The target is a DUF7594 domain-containing protein from Bacillales.

Target sequence: MTLPVVSDTYVRGGTYSTINYSTETTMTVKKNDPNLSFARQGYLKFIKSSVTGPITSAKIRLYVDSIHSNATSVPIRALGIYNNTWSEATITYANQPTEAGVSQGSATATGTAGYIYLDVTSFVNSQSSDTLSFRIVGIDHDAGAVLATKENATASKRPVLLINGG

Starting minibinder sequence: MEIIEVWGSKKKVVKFESDANGYKAYEMDLIYEDGSIKHFDAKLIKKSKDGTYTYKLTDKDKNIVYIKVK

Structure prediction before any mutation:
Amino acid sequence: MTLPVVSDTYVRGGTYSTINYSTETTMTVKKNDPNLSFARQGYLKFIKSSVTGPITSAKIRLYVDSIHSNATSVPIRALGIYNNTWSEATITYANQPTEAGVSQGSATATGTAGYIYLDVTSFVNSQSSDTLSFRIVGIDHDAGAVLATKENATASKRPVLLINGG
Amino acid sequence: MEIIEVWGSKKKVVKFESDANGYKAYEMDLIYEDGSIKHFDAKLIKKSKDGTYTYKLTDKDKNIVYIKVK
Repeated sequence: MTLPVVSDTYVRGGTYSTINYSTETTMTVKKNDPNLSFARQGYLKFIKSSVTGPITSAKIRLYVDSIHSNATSVPIRALGIYNNTWSEATITYANQPTEAGVSQGSATATGTAGYIYLDVTSFVNSQSSDTLSFRIVGIDHDAGAVLATKENATASKRPVLLINGG
Repeated sequence: MEIIEVWGSKKKVVKFESDANGYKAYEMDLIYEDGSIKHFDAKLIKKSKDGTYTYKLTDKDKNIVYIKVK
């Protein structure tokens, strides 16, 4: 079963920490600890209420439009977020859920546009809630990746949660 | 770092900010004389012996600006 994303956006730190980015058609993920004004974290929300039976696999599929041209790869990780109260319309870096998040699967974005898959099976199975929230973050590098959102004109590029292989 | 030269910009660039120092920048914001700011992907194209770095800057609409910094 393939679940469409219901909310997707990103937040940007530092001098941009109070800005909401819900009107942008892409989201950026970039770990940039020394200068938080360039750091971005993605947020995704899914609803699993239509899923019946056991979940043996849950994977977030994201389409990477690009990475920074001066980079060769951008490793990315999903974090499970227990707080589902955030809204795409109002979330900012300053008001985002404060929890560290539960480490889930990772994947590496490259300079070739295409899909990445982040395994989130353990977090999804740990949740009694039908609402599932994730933070998408960079790992160990300051380079960033630009990802398609649900606003992408091409339906196949929109974020989805793949249950039991789709 | 300081701006040595800029090519291809229609507005005068007075300042830049980048995500990293030296040759490792991946992106830059250019601040123009009128106070406006524009975001660019940064590709290092030359590291000169005198310690200057030349970047090819590309905006979201694929417009290109070159900047030399030291």

All structures here are computed, and every gain or loss in binding is a prediction rather than a measurement.

## Design 1: K43Y

K43Y, in the binder's fourth strand, is predicted to be helpful. Lys43 lay against the target's Ser69 and hydrogen-bonded to its backbone, whereas Tyr43 rests against His68, a plausible partner for an aromatic ring.

The surrounding contacts shift too. The binder's Tyr26 and Ala42 gain backbone hydrogen bonds to His68, and Tyr26 also bonds to the target's Asp142. The binder's Asp19 and Ala25 lose backbone bonds to the target's Asn32 and Asn70, respectively, and its Glu27 leaves His68. The benefit may come from this resettling as much as from the ring itself. This design becomes the current lead.

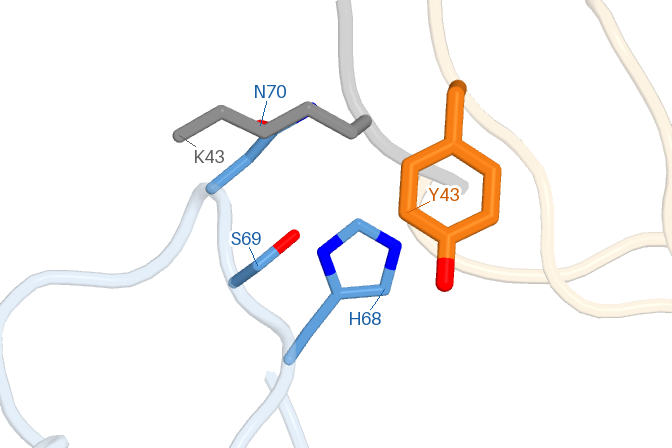
K43Y near the target's His68, Ser69 and Asn70, with the old side chain gray, the new one orange and target residues blue. Each close-up shows one of several predicted models, with close polar atoms joined by dashes; the discussion ignores those that don't recur across predictions.

## Design 2: A42G

With A42G, at the neighboring position on the same strand, predicted affinity decreases. The backbone hydrogen bond from Ala42 to the target's His68 gives way to one from Gly42 to Asn70. Glycine allows the chain more freedom and generally favors strands less, so it may hold this segment less firmly in place.

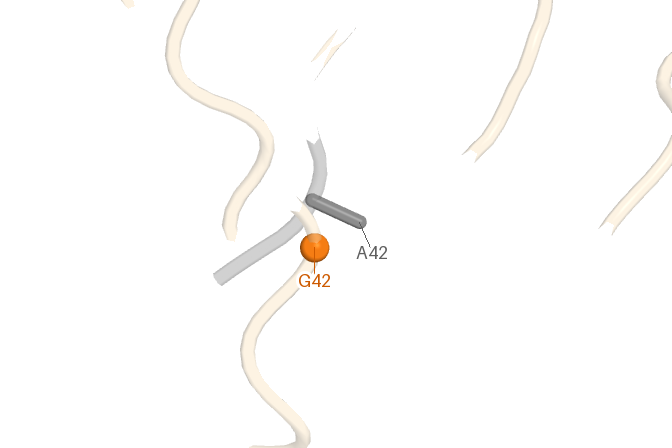
The A42G replacement, with no target residue near enough to be drawn.

## Design 3: E27A

E27A is expected to hurt badly. In the current lead, Glu27 extends from the third strand to form salt bridges with the target's Lys30 and Arg40, while lying against Lys30 and Phe38. Alanine has neither the charge nor the reach for this role, and the complex can no longer be modelled with confidence.

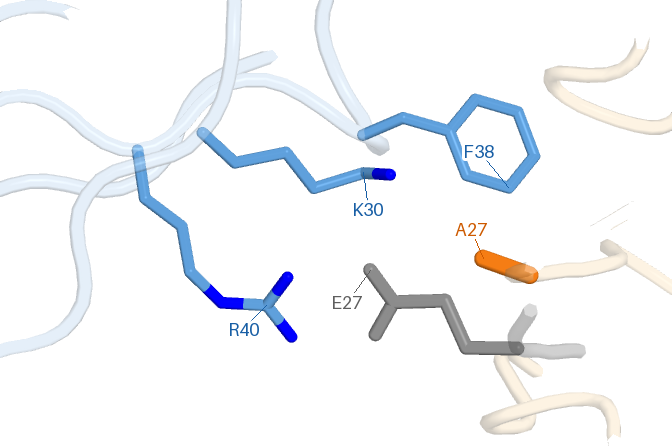
E27A beside the target's Lys30, Phe38 and Arg40.

## Design 4: E27K

The charge reversal E27K is predicted to be very harmful, and no reliable binding arrangement emerges. Lysine offers a long side chain, but it would bring a positive charge to the target's Lys30 and Arg40, where glutamate formed salt bridges. Taken with the alanine result, this suggests that the site needs a negative charge and that length alone is insufficient.

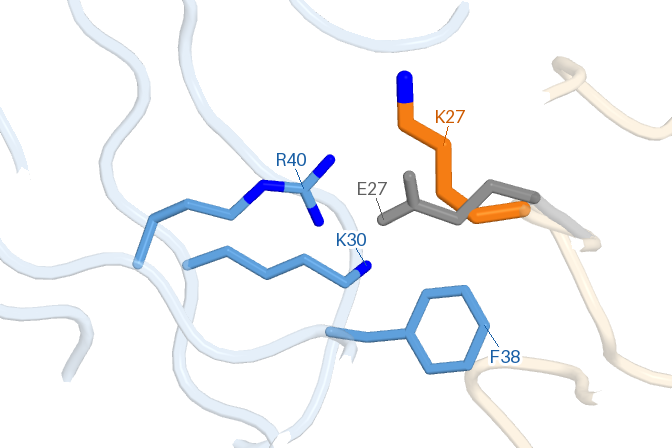
E27K overlaid on the earlier design's pose, with the target's Lys30, Phe38 and Arg40.

## Design 5: E27P

The design carrying E27P is predicted to bind much worse, with its position on the target left uncertain. Proline cannot supply the salt bridges to Lys30 and Arg40, and it lacks the backbone amide hydrogen used in strand pairing. It may distort the strand, although the missing negative charge is the feature it shares with alanine and lysine.

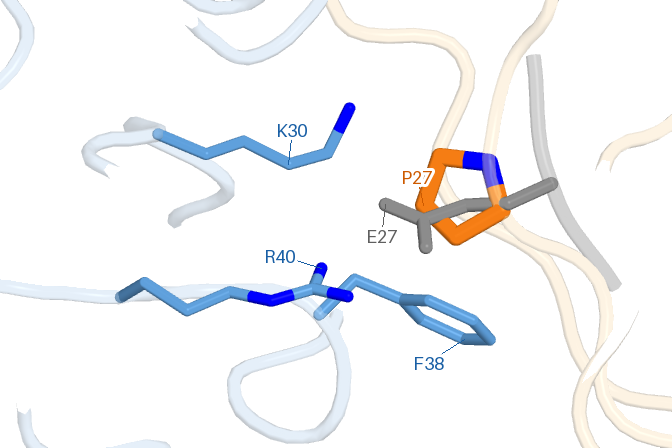
E27P superimposed on the earlier pose, near the target's Lys30, Phe38 and Arg40.

## Design 6: A42H

Predicted affinity decreases sharply with A42H. Ala42 bonds to the target's His68 through its backbone, a contact that a larger side chain does not directly improve. The bulky histidine may disturb the local structure, but the modelled complex is too uncertain to show how.

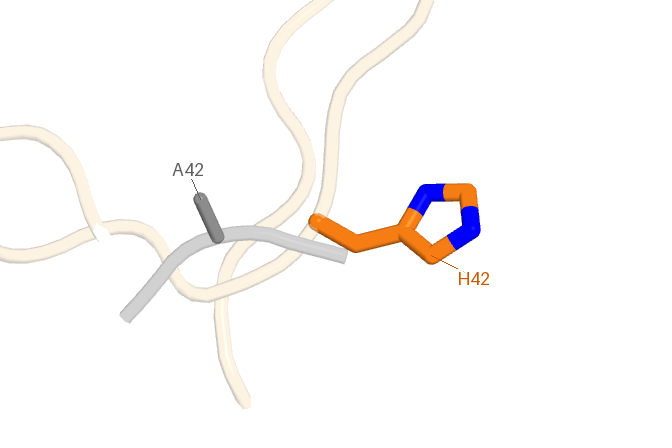
The A42H replacement, with no target residue within drawing range.

## Design 7: D29W

D29W, in the third strand, is predicted to be strongly harmful. Asp29 forms a salt bridge with the target's Arg12, hydrogen-bonds to Tyr16 and lies against Phe38. Tryptophan gives up the charge and adds a large, rigid ring system. With no dependable model of the complex, this design alone cannot separate the effect of charge from that of size.

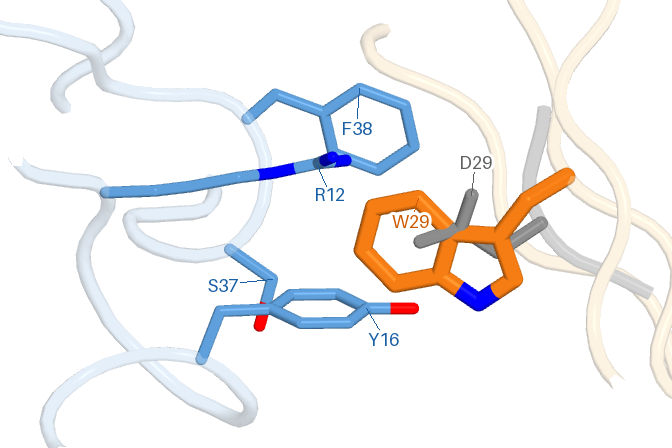
D29W among the target's Arg12, Tyr16, Ser37 and Phe38.

## Design 8: D29V

With D29V, predicted affinity increases. Val29 keeps the contact with the target's Phe38 while giving up aspartate's bonds to Arg12 and Tyr16. The binder's Glu17 now rests against the target's Leu36 and hydrogen-bonds to both the side chain and backbone of Ser37. The binder's Ser18 loses a backbone bond to the target's Asn35.

The charge at position 29 is thus dispensable, which points to bulk as tryptophan's likely problem. Valine is compact, favors strands and offers a nonpolar surface to the phenylalanine ring. D29V joins K43Y in the current lead.

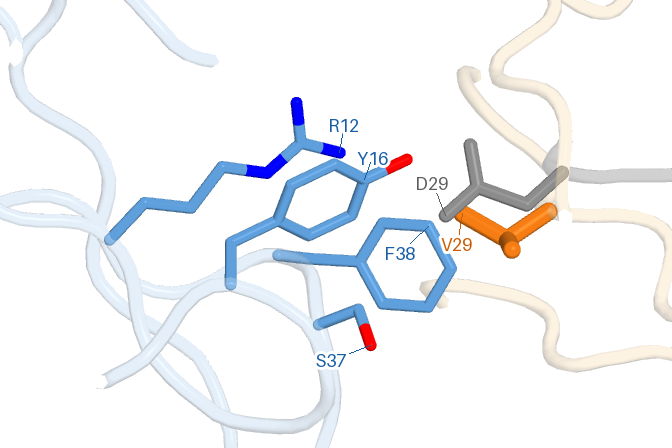
D29V among the target's Arg12, Tyr16, Ser37 and Phe38.

## Design 9: S18F

S18F, in the second strand, is expected to hurt. Ser18 only grazes the target's Leu36 and Phe38, and Phe18 makes similarly faint contact with Asn35 and Phe38. The binder's Tyr43 picks up a contact with the target's Asn70, but Glu17 loses its hold on Leu36 and Ser37. The ring appears to gain little for itself while unsettling a useful neighbor.

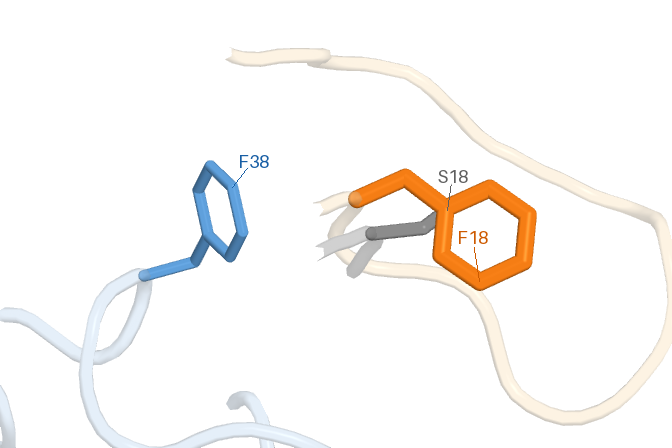
S18F near the target's Phe38.

## Design 10: D19P

A large decrease in predicted affinity follows D19P. From a binder loop, Asp19 lies against the target's Lys30 and Phe38, forms a salt bridge with Lys30 and makes a backbone hydrogen bond to Asn32, a bond present again in the current lead. Proline removes the charge and restricts the backbone. Either change could matter, and the variant yields no trustworthy complex in which to distinguish them.

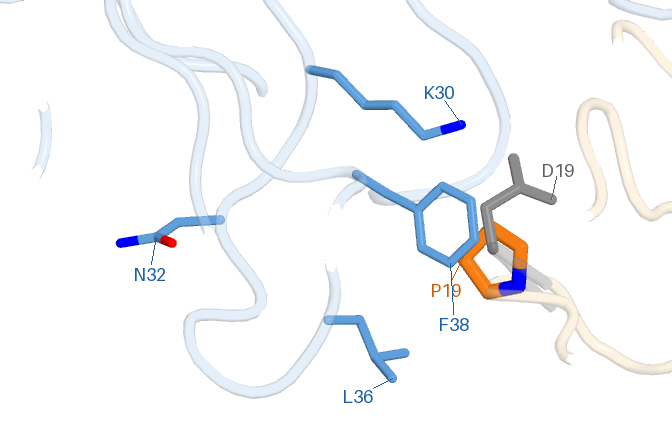
D19P with the target's Lys30, Asn32, Leu36 and Phe38.

## Design 11: A42N

A42N is predicted to be very harmful. The backbone hydrogen bond to the target's His68 disappears, and Asn42 merely brushes His68 and Asn70. The binder's Tyr43 also loses its contact with His68. Since glycine, histidine and asparagine all fare worse, alanine's small, nonpolar side chain may be what best sets this strand against the target loop.

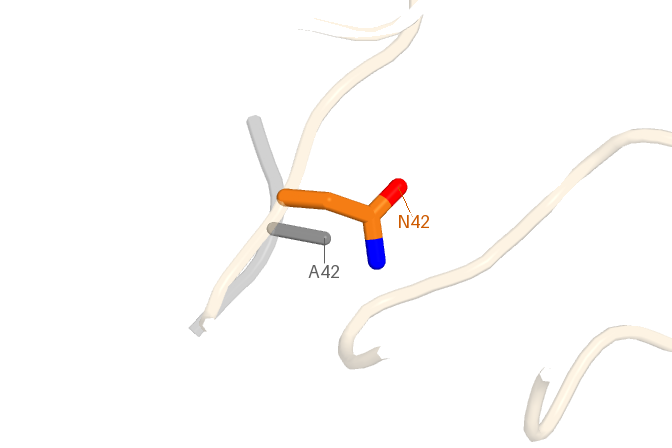
The A42N replacement, with no target residue close enough to appear.

## Design 12: H39L

With H39L, in the fourth strand, the design is predicted to bind far worse. His39 hydrogen-bonds to the target's Arg12. Leucine's side chain cannot do so, and it sits only loosely near Arg12, Phe38 and Arg40. The binder's Glu17 also loses its contact with Leu36 and its bond to the Ser37 backbone. A purely nonpolar group seems poorly suited to this position near the target's arginines.

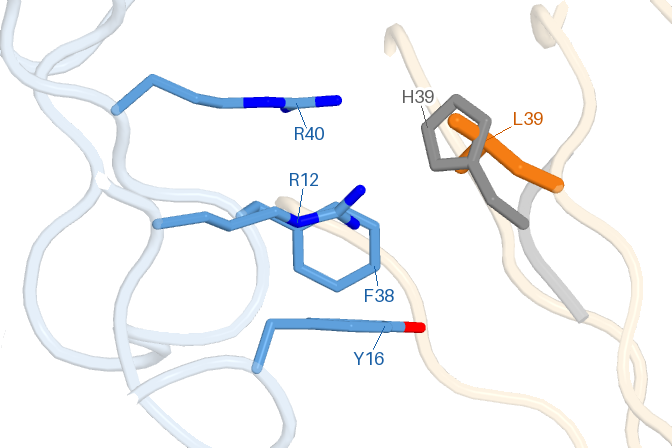
H39L beside the target's Arg12, Tyr16, Phe38 and Arg40.

## Design 13: E27P

E27P, now made in the lead that contains Val29, is again expected to hurt severely. Glu27 still pairs with the target's Lys30 and Arg40 and touches Phe38 in that lead, and with proline no credible placement is found. The improvement at position 29 apparently cannot compensate for losing this glutamate.

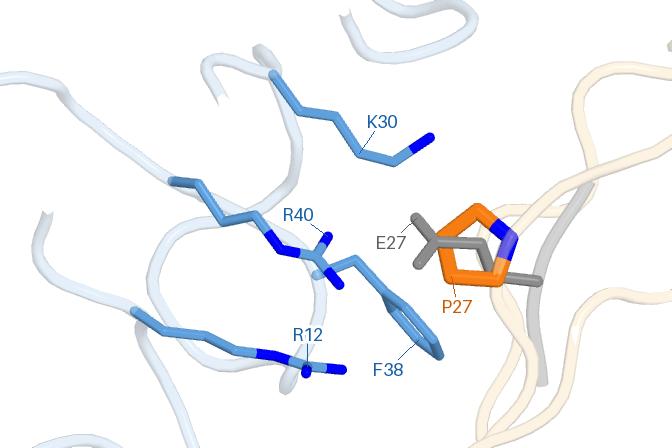
E27P laid over the earlier design's pose, with the target's Arg12, Lys30, Phe38 and Arg40.

## Design 14: Y43K

Y43K restores the starting residue, and predicted affinity decreases. Tyrosine's contact with the target's His68 is replaced by a glancing one between lysine and Asn70, and the binder's Ala42 loses its backbone bond to His68. This reversal supports the inference that the ring at position 43 helps seat the neighboring backbone.

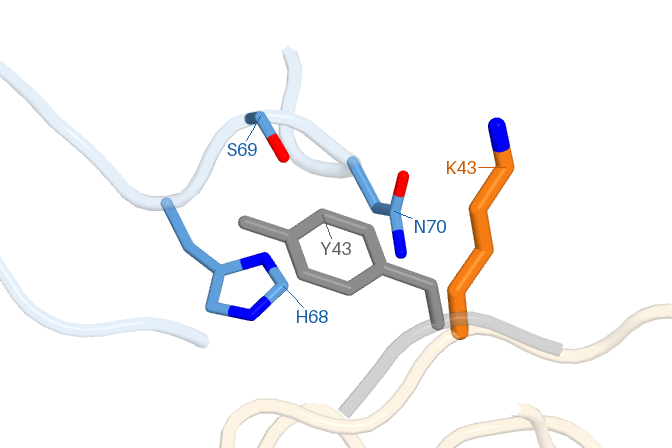
Y43K near the target's His68, Ser69 and Asn70.

## Design 15: H39N

H39N is predicted to be very helpful. Asn39 hydrogen-bonds to the target's Arg12, just as histidine did. Elsewhere, the binder's Glu27 no longer lies closely against the target's Lys30 but keeps the salt bridge. These contacts do not explain so large a gain. The smaller amide may accept the arginine's hydrogen bond with better geometry, while leucine could not accept it at all. H39N is carried into the current lead.

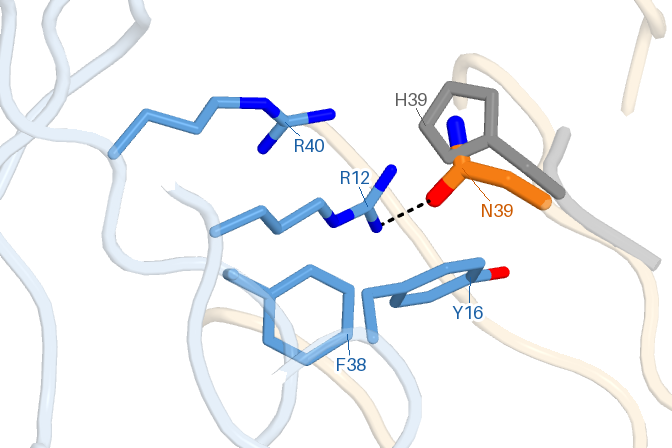
H39N beside the target's Arg12, Tyr16, Phe38 and Arg40.

## Design 16: E17G

The replacement E17G is expected to hurt greatly. Glu17, in the second strand, lies against the target's Leu36 and Phe38 and hydrogen-bonds to the side chain and backbone of Ser37. Glycine retains only a faint contact with Phe38. The lost side-chain interactions probably account for the decline, perhaps along with a more flexible strand.

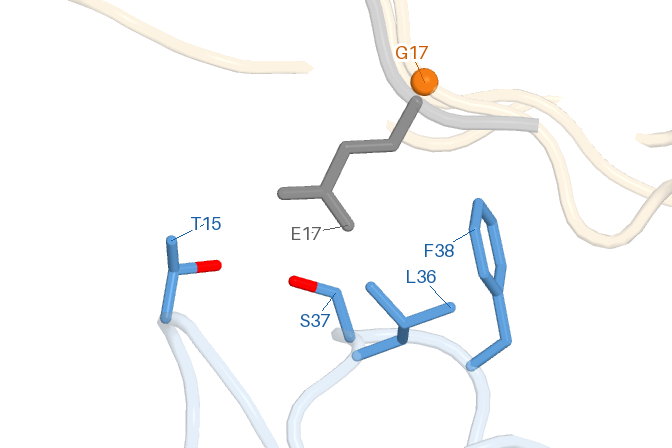
E17G with the target's Thr15, Leu36, Ser37 and Phe38.

## What the target favors

The best design overall is design 15, which carries D29V/H39N/K43Y. It is predicted to bind far better than the starting minibinder, and its interface is modelled with confidence.

Final sequence: MEIIEVWGSKKKVVKFESDANGYKAYEMVLIYEDGSIKNFDAYLIKKSKDGTYTYKLTDKDKNIVYIKVK

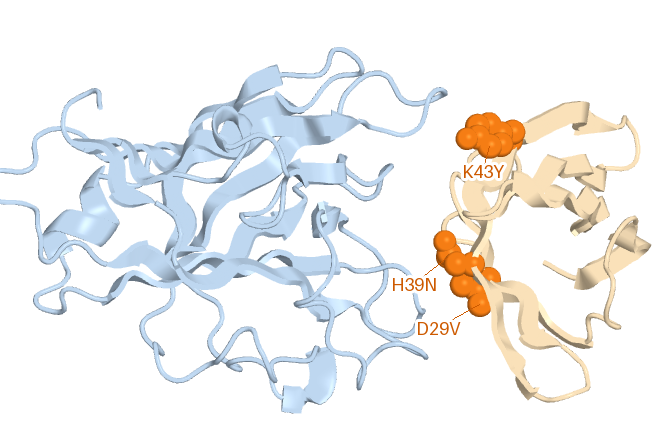
The whole final complex, with the target pale blue, the binder pale orange and the side chains that differ from the start as orange spheres.

The predictions favor acidic residues facing the target's basic patch: Glu27 for Lys30 and Arg40, and Asp19 for Lys30. Both also touch the target's Phe38, as do the binder's Glu17 and Val29. Position 17 benefits from a side chain that can reach Leu36 and hydrogen-bond to Ser37, and position 29 from a compact, nonpolar one. The target's Arg12 is best served by a small polar partner, Asn39, rather than by keeping the salt bridge from position 29.

Around the target's His68, the predictions favor an aromatic ring at binder position 43 and alanine at 42, whose backbone supplies a hydrogen bond. The binder's Tyr26 spans the target's His68, Asn70, Ala71, Asp142 and Ala143, and its Ile37 rests against Thr15 and Tyr16, although neither position was varied.

The replacements that the predictions disfavor are those that remove or reverse the charge at 27, put proline at 19 or 27, or put glycine at 17 or 42. They also argue against large rings at 18 and 29, histidine or asparagine at 42, leucine at 39 and a return to lysine at 43.